# Interface mutations in a nanobody designed against MerD

An arginine projects from a helix of the target and meets tyrosine, aspartate and alanine side chains in CDR2 of the starting nanobody (VHH). The target is the transcriptional regulator MerD, from a mine drainage metagenome.

Target sequence: MSDPSRYTISQVARTARVISQARAYRVMELVRPCAVTAAGYQFFDDIGVERVCFIAVATRAGLPLVDLAKLLSSLDQGHSEEFQEACLQLHQRLKERRRSLTHFRRLLNRICTNAGMQSGPGITP

Starting nanobody: QVQLVESGGGLVQAEGSLRLSCLVSGDVPEILLMGWYRQAPGKQREFVARIYSDDATDYADSVRGRFTISKDNSKKTLYLQMGSLQPEDTAVYYCRLFSGSFYWGQGTQVTVSS

Structure prediction before any mutation:
Amino acid sequence: MSDPSRYTISQVARTARVISQARAYRVMELVRPCAVTAAGYQFFDDIGVERVCFIAVATRAGLPLVDLAKLLSSLDQGHSEEFQEACLQLHQRLKERRRSLTHFRRLLNRICTNAGMQSGPGITP
Amino acid sequence: QVQLVESGGGLVQAEGSLRLSCLVSGDVPEILLMGWYRQAPGKQREFVARIYSDDATDYADSVRGRFTISKDNSKKTLYLQMGSLQPEDTAVYYCRLFSGSFYWGQGTQVTVSS
């Protein structure tokens, strides 16, 4: 059956705007092709596009590929408890990252405010 | 809240031309891929053309050289210039986009008479 949504590896990577080729290879290892030719060329479908986009967004958010691999592997194998545990771990990592960003923002604000006060009148740009 | 609205379809003689438009309304985070698909009566929906955010394009073999996909990001509009139309191009043409999820338009009818 001809599938109008088939994509090559390069086309899928293009939709996810993967920045480096080394990262692209690691990401594509987590995505299953929908077809493989006799010559070994791989094709992907819309599910593959969505999955690459999911992985790309997560890695740009700072989540480790190894944790994403565990989540996706448990999903593919139907291991419900492992999948839910991996979900909780990723949520916890996101919570910790948000806390760290909030903390740094507060430190930055204090530095910017103190520098203005130390500069005194007439130094403000 | 995202809507895709196609226009420009209609009845045209064989060897004629049409230009389809697809207006994207609503707020989408990032459009990574847009494309055109078509469905003739009694057939499966098939790929026609797609354009990526970097303006690279892909075409189905059946339309290569006759159809041109393009976009105008400022107007949030996708185009399909269809030339050398044949009766086999008769179908409902659908606009499609990907922005983390896939969205479809409602379709516009193109009918090519001999």

All structures and effects on binding are computed, from a prediction model's assessment of the interface, rather than measured. Numbering is sequential along each chain, not by an antibody scheme, and residues are the nanobody's unless marked as the target's. Each trial mutates the incumbent, the best design so far.

## Trial 1: p.Asp58Leu + p.Phe98Trp

The pair p.Asp58Leu + p.Phe98Trp is predicted to impair binding severely. In the incumbent, Asp58 in CDR2 hydrogen-bonds to target Gln11, and Phe98 in CDR3 lies against target Val49, Glu50 and Cys53. The variant cannot be placed reliably. Leucine cannot form that bond and tryptophan may be too large, so either could be responsible.

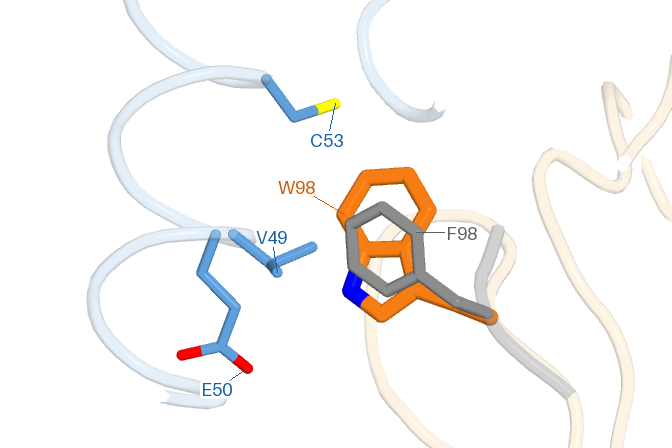
Mutation p.Phe98Trp is overlaid on the earlier pose, with the old side chain gray, the new one orange, and target Val49, Glu50 and Cys53 blue. The close-ups each come from a single predicted structure, whose polar contacts are dashed; only those that persist from model to model count as bonds in the text.

## Trial 2: p.Leu32Val + p.Tyr52Gln

The calculation strongly disfavors p.Leu32Val + p.Tyr52Gln. Beforehand, Leu32 in CDR1 touches target Thr15 and Arg17, while Tyr52 in CDR2 covers target Gln11, Arg14 and Thr15. Both side chains shrink, and no dependable complex emerges to show which loss matters.

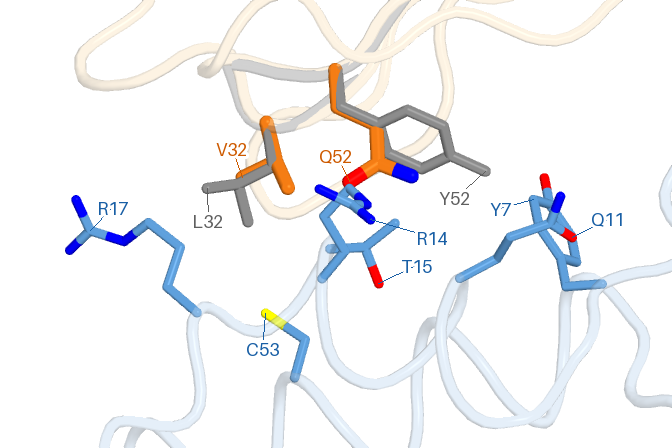
Mutations p.Leu32Val + p.Tyr52Gln are superimposed on the earlier pose near target Gln11, Arg14, Thr15 and Arg17.

## Trial 3: p.Tyr52Gly + p.Asp58Gly

With p.Tyr52Gly + p.Asp58Gly, the nanobody is far less likely to bind, by the model. The ring against target Arg14 and the hydrogen-bond partner of target Gln11 are both removed, and the binding geometry becomes uncertain. The glycines may also loosen CDR2.

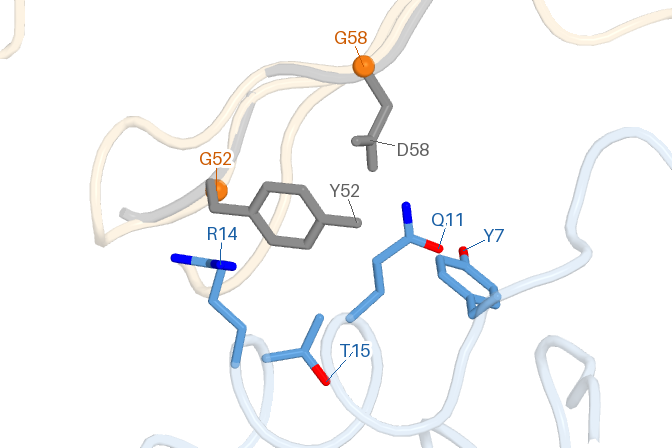
Mutations p.Tyr52Gly + p.Asp58Gly are laid onto the earlier pose beside target Gln11, Arg14 and Thr15.

## Trial 4: p.Tyr52Asn

On its own, p.Tyr52Asn makes the modelled interaction much weaker. No trustworthy pose remains, but the loss traces to this position. A short amide probably cannot replace the broad ring lying across target Gln11, Arg14 and Thr15.

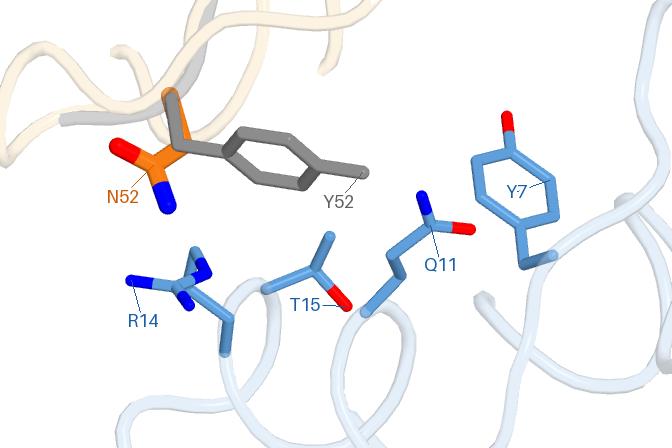
Mutation p.Tyr52Asn is overlaid on the earlier pose with target Gln11, Arg14 and Thr15.

## Trial 5: p.Asp58Glu + p.Arg96Phe

Combining p.Asp58Glu + p.Arg96Phe is predicted to impair binding greatly. Arg96 in CDR3 forms a salt bridge with target Asp46 that phenylalanine cannot keep, and glutamate may overreach the hydrogen bond to target Gln11. The variant's placement is too uncertain to separate these explanations.

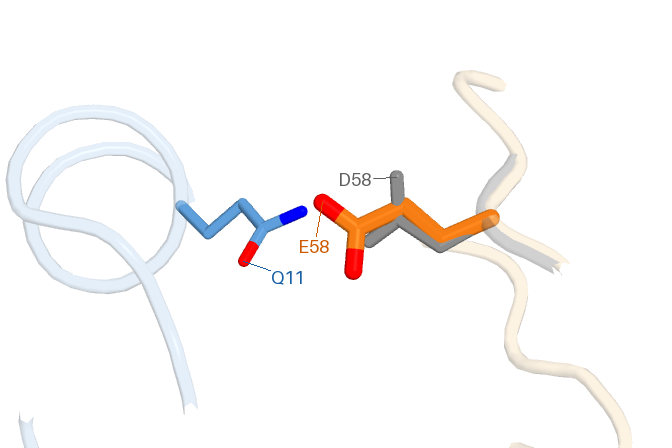
Mutation p.Asp58Glu is superimposed on the earlier pose next to target Gln11.

## Trial 6: p.Ala56Val + p.Ser101Thr

The variant p.Ala56Val + p.Ser101Thr is heavily disfavored by the calculation. Ala56 in CDR2 rests against target Arg14, whereas Ser101 in CDR3 has no consistent partner. Branched valine might crowd the arginine, although there is no reliable complex or single mutation to confirm this.

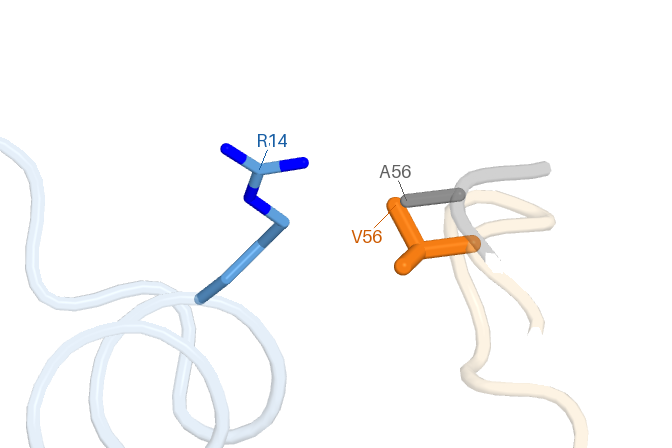
Mutation p.Ala56Val is shown beside target Arg14.

## Trial 7: p.Leu32Val

Alone, p.Leu32Val is predicted to improve binding, and the variant becomes the incumbent. Position 32 exchanges target Thr15 and Arg17 for target Ile19, a plausible hydrophobic match for compact valine.

Other contacts shift too. Glu30 moves its salt bridge from target Arg17 to target Arg60, Asp54 reaches target Val18, and Asp58 settles against target Gln11. Target Pro4 loses its contact with Phe47 and its backbone hydrogen bond with Arg50. The gain may reflect this wider rearrangement, and it points to p.Tyr52Gln as the likely liability in trial 2.

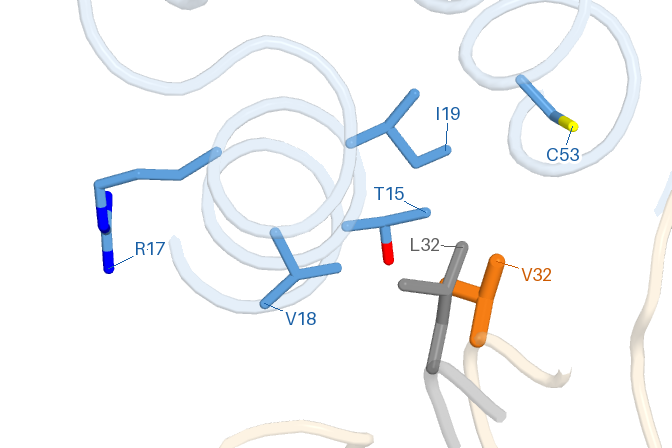
Mutation p.Leu32Val appears with target Thr15, Arg17, Val18 and Ile19.

## Trial 8: p.Arg96Lys + p.Ser101Arg

The modelled interaction gets far weaker with p.Arg96Lys + p.Ser101Arg. In the incumbent, Arg96 pairs with target Asp46 and hydrogen-bonds to target Tyr7, while Ser101 grazes target Glu50. Although both new residues are positive and near acidic partners, no convincing pose results, suggesting that complementary charge is not enough.

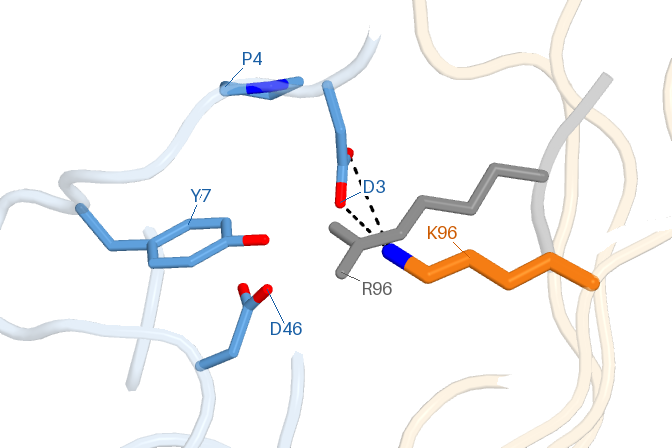
Mutation p.Arg96Lys is drawn with target Asp3, Pro4, Tyr7 and Asp46.

## Trial 9: p.Arg50His + p.Tyr52Phe

By the model, p.Arg50His + p.Tyr52Phe leaves the nanobody much less likely to bind. Arg50 in CDR2 lies against target Tyr7, and Tyr52 against target Arg14. Histidine is shorter and mostly neutral, while phenylalanine keeps the ring without its hydroxyl. The variant has no well-defined placement, and neither mutation can be singled out.

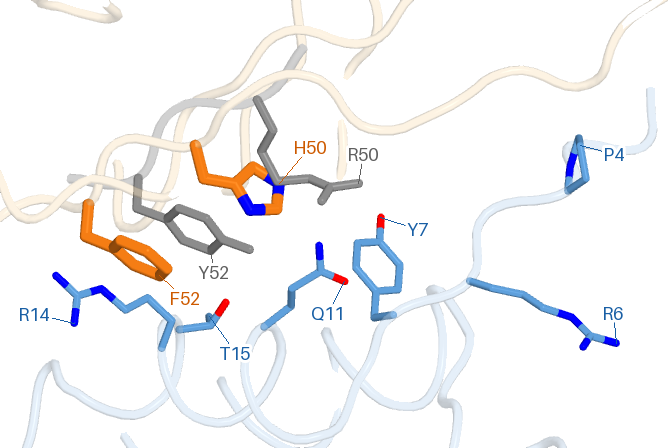
Mutations p.Arg50His + p.Tyr52Phe are shown near target Tyr7, Gln11 and Arg14.

## Trial 10: p.Ser53Thr + p.Arg96Lys

The calculation disfavors p.Ser53Thr + p.Arg96Lys. In CDR2, Thr53 makes fuller contact with target Val18 than serine does, and Val32 in CDR1 gains target Thr15. Lys96 keeps the salt bridge to target Asp46 but lacks the hydrogen bond to target Tyr7. Arginine's broader hydrogen-bonding group may be worth more than the added packing.

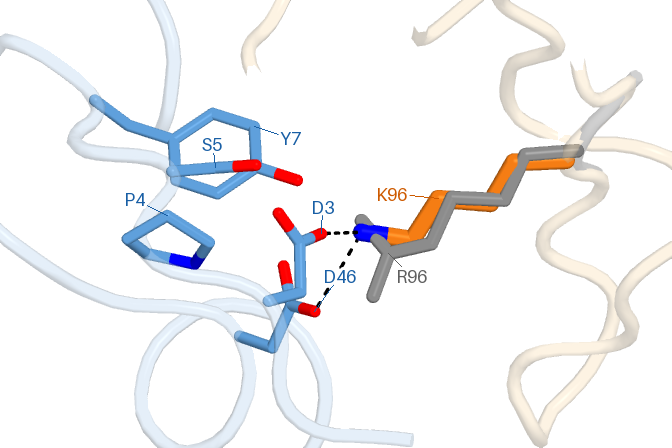
Mutation p.Arg96Lys appears with target Ser5, Tyr7 and Asp46.

## Trial 11: p.Ser53Lys + p.Ala56Gly

With p.Ser53Lys + p.Ala56Gly, the modelled interaction gets stronger, and both mutations are carried forward. Lys53 lies against target Val18, which serine only brushes, while Gly56 retains little of alanine's contact with target Arg14. Lysine's aliphatic stem or extra room for the arginine could help. The contacts do not fully explain the gain, since Lys53 also approaches the like charge of target Arg60.

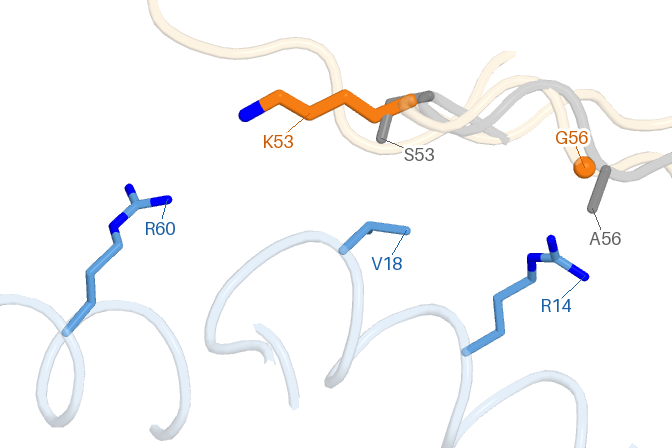
Mutations p.Ser53Lys + p.Ala56Gly are drawn with target Arg14, Val18 and Arg60.

## Trial 12: p.Phe98Val

The single mutation p.Phe98Val is predicted to impair binding sharply. The incumbent's ring spans target Val49, Glu50 and Cys53, and without it the model finds no secure arrangement. Valine is hydrophobic but probably too short to cover this helical surface.

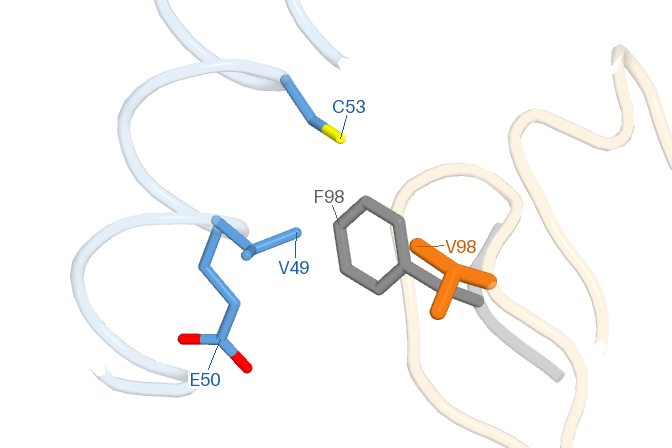
Mutation p.Phe98Val is shown with target Val49, Glu50 and Cys53.

## Trial 13: p.Leu33Phe + p.Phe102Trp

The pair p.Leu33Phe + p.Phe102Trp is favored by the calculation and joins the incumbent. In CDR1, Leu33 only skims target Thr15, whereas Phe33 reaches hydrophobic target Val49. In CDR3, Trp102 preserves the packing against target Asp46, Val49 and Glu50 and adds a hydrogen bond to that glutamate. This trial alone cannot apportion the benefit.

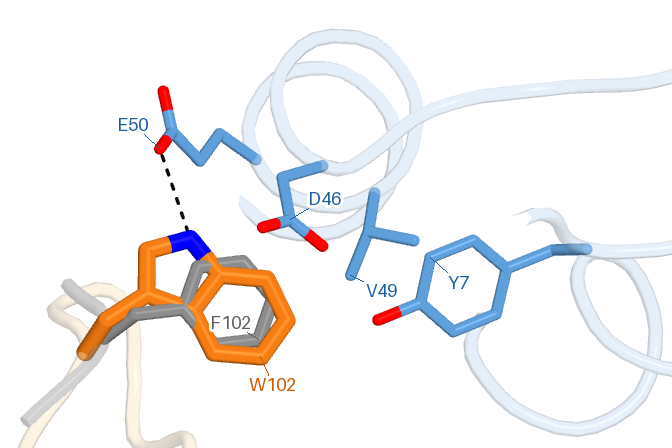
Mutation p.Phe102Trp appears beside target Asp46, Val49 and Glu50.

## Trial 14: p.Tyr52Asn + p.Trp102His

A nanobody carrying p.Tyr52Asn + p.Trp102His is far less likely to bind, by the model. It loses the ring against target Arg14, offers a smaller one to target Asp46, Val49 and Glu50, and cannot be positioned with confidence. Given trial 4, Asn52 could suffice to explain this, leaving histidine's effect unknown.

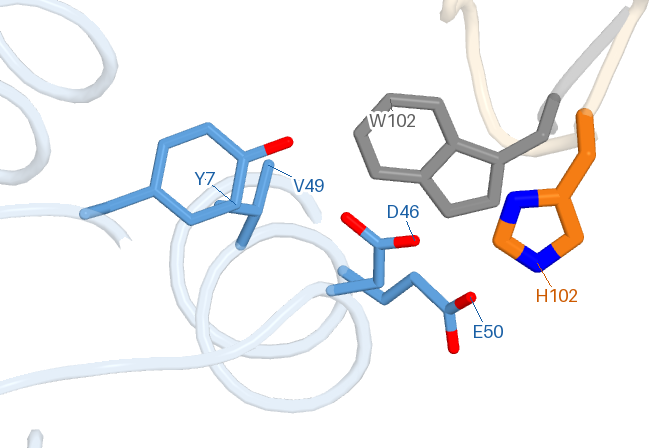
Mutation p.Trp102His is overlaid on the earlier pose with target Asp46, Val49 and Glu50.

## Trial 15: p.Trp102Phe

The reversion p.Trp102Phe leaves predicted binding essentially unchanged, and the incumbent keeps tryptophan. Phenylalanine covers the same target residues without the hydrogen bond to target Glu50. That bond therefore seems to add little, making Phe33 the likelier source of the gain in trial 13.

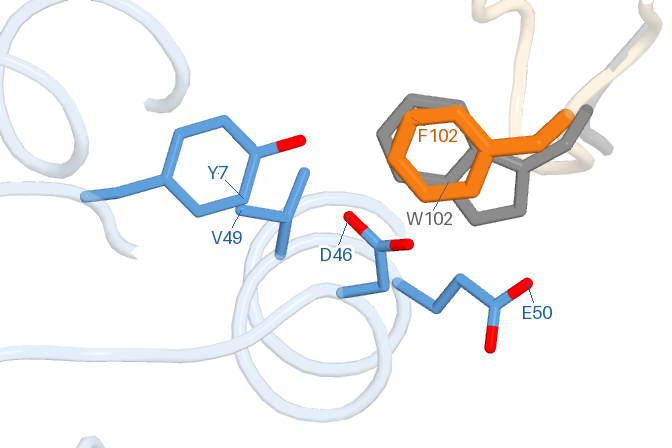
Mutation p.Trp102Phe is drawn with target Asp46, Val49 and Glu50.

## Trial 16: p.Tyr52Ile

The modelled interaction becomes much weaker with p.Tyr52Ile. Isoleucine contacts target Gln11 instead of target Arg14. Val32 slips from target Ile19 to target Thr15, Phe33 picks up target Tyr7 and Gln11, Glu30 loses its salt bridge to target Arg60, and Lys53 leaves target Val18. Tyrosine's flat ring may thus help position both CDR1 and CDR2.

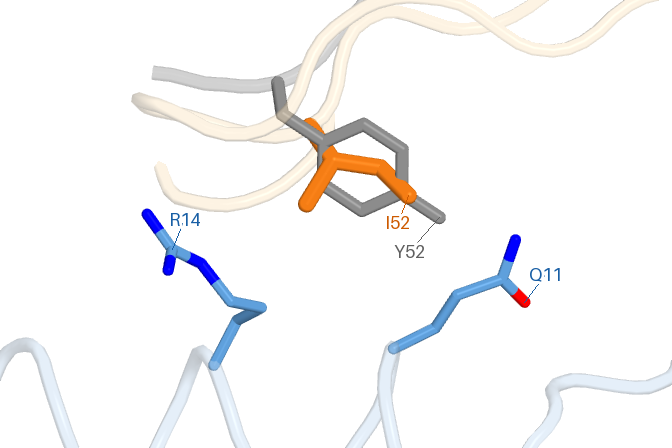
Mutation p.Tyr52Ile is shown near target Gln11 and Arg14, with the old binder laid onto the new pose.

## Final design: p.Leu32Val + p.Leu33Phe + p.Ser53Lys + p.Ala56Gly + p.Phe102Trp

The best design is that of trial 13, which retains the mutations from trials 7 and 11. Its interface is confidently modelled, and the calculation strongly favors it over the starting nanobody.

Final sequence: QVQLVESGGGLVQAEGSLRLSCLVSGDVPEIVFMGWYRQAPGKQREFVARIYKDDGTDYADSVRGRFTISKDNSKKTLYLQMGSLQPEDTAVYYCRLFSGSWYWGQGTQVTVSS

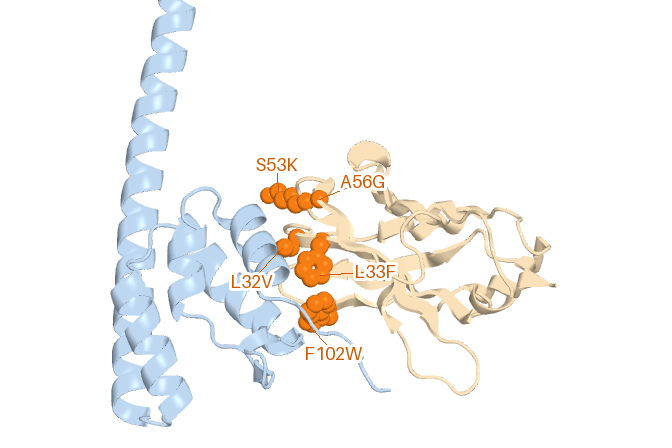
The final complex shows the target in pale blue and the nanobody in pale orange, with side chains that differ from the start as orange spheres.

## What MerD wants from a binder

The predictions favor aromatic side chains on both helical patches of the site: Tyr52 against target Arg14, and Phe98 across target Val49, Glu50 and Cys53. Phe33 appears to reinforce the latter patch, while phenylalanine and tryptophan serve about equally at position 102. Compact Val32 is preferred to leucine and meets target Ile19.

Around these contacts, the favored design pairs Glu30 with target Arg60, Asp54 with target Arg14, and Arg96 with target Asp46, although no mutation tests the first two. Lys53, against target Val18, and Gly56 are favored as a pair.

The predictions argue most clearly against smaller, nonaromatic residues at positions 52 and 98. Replacing Arg50, Asp58 or Arg96, or introducing Val56 or Trp98, also warrants caution, though each is tested only alongside another mutation.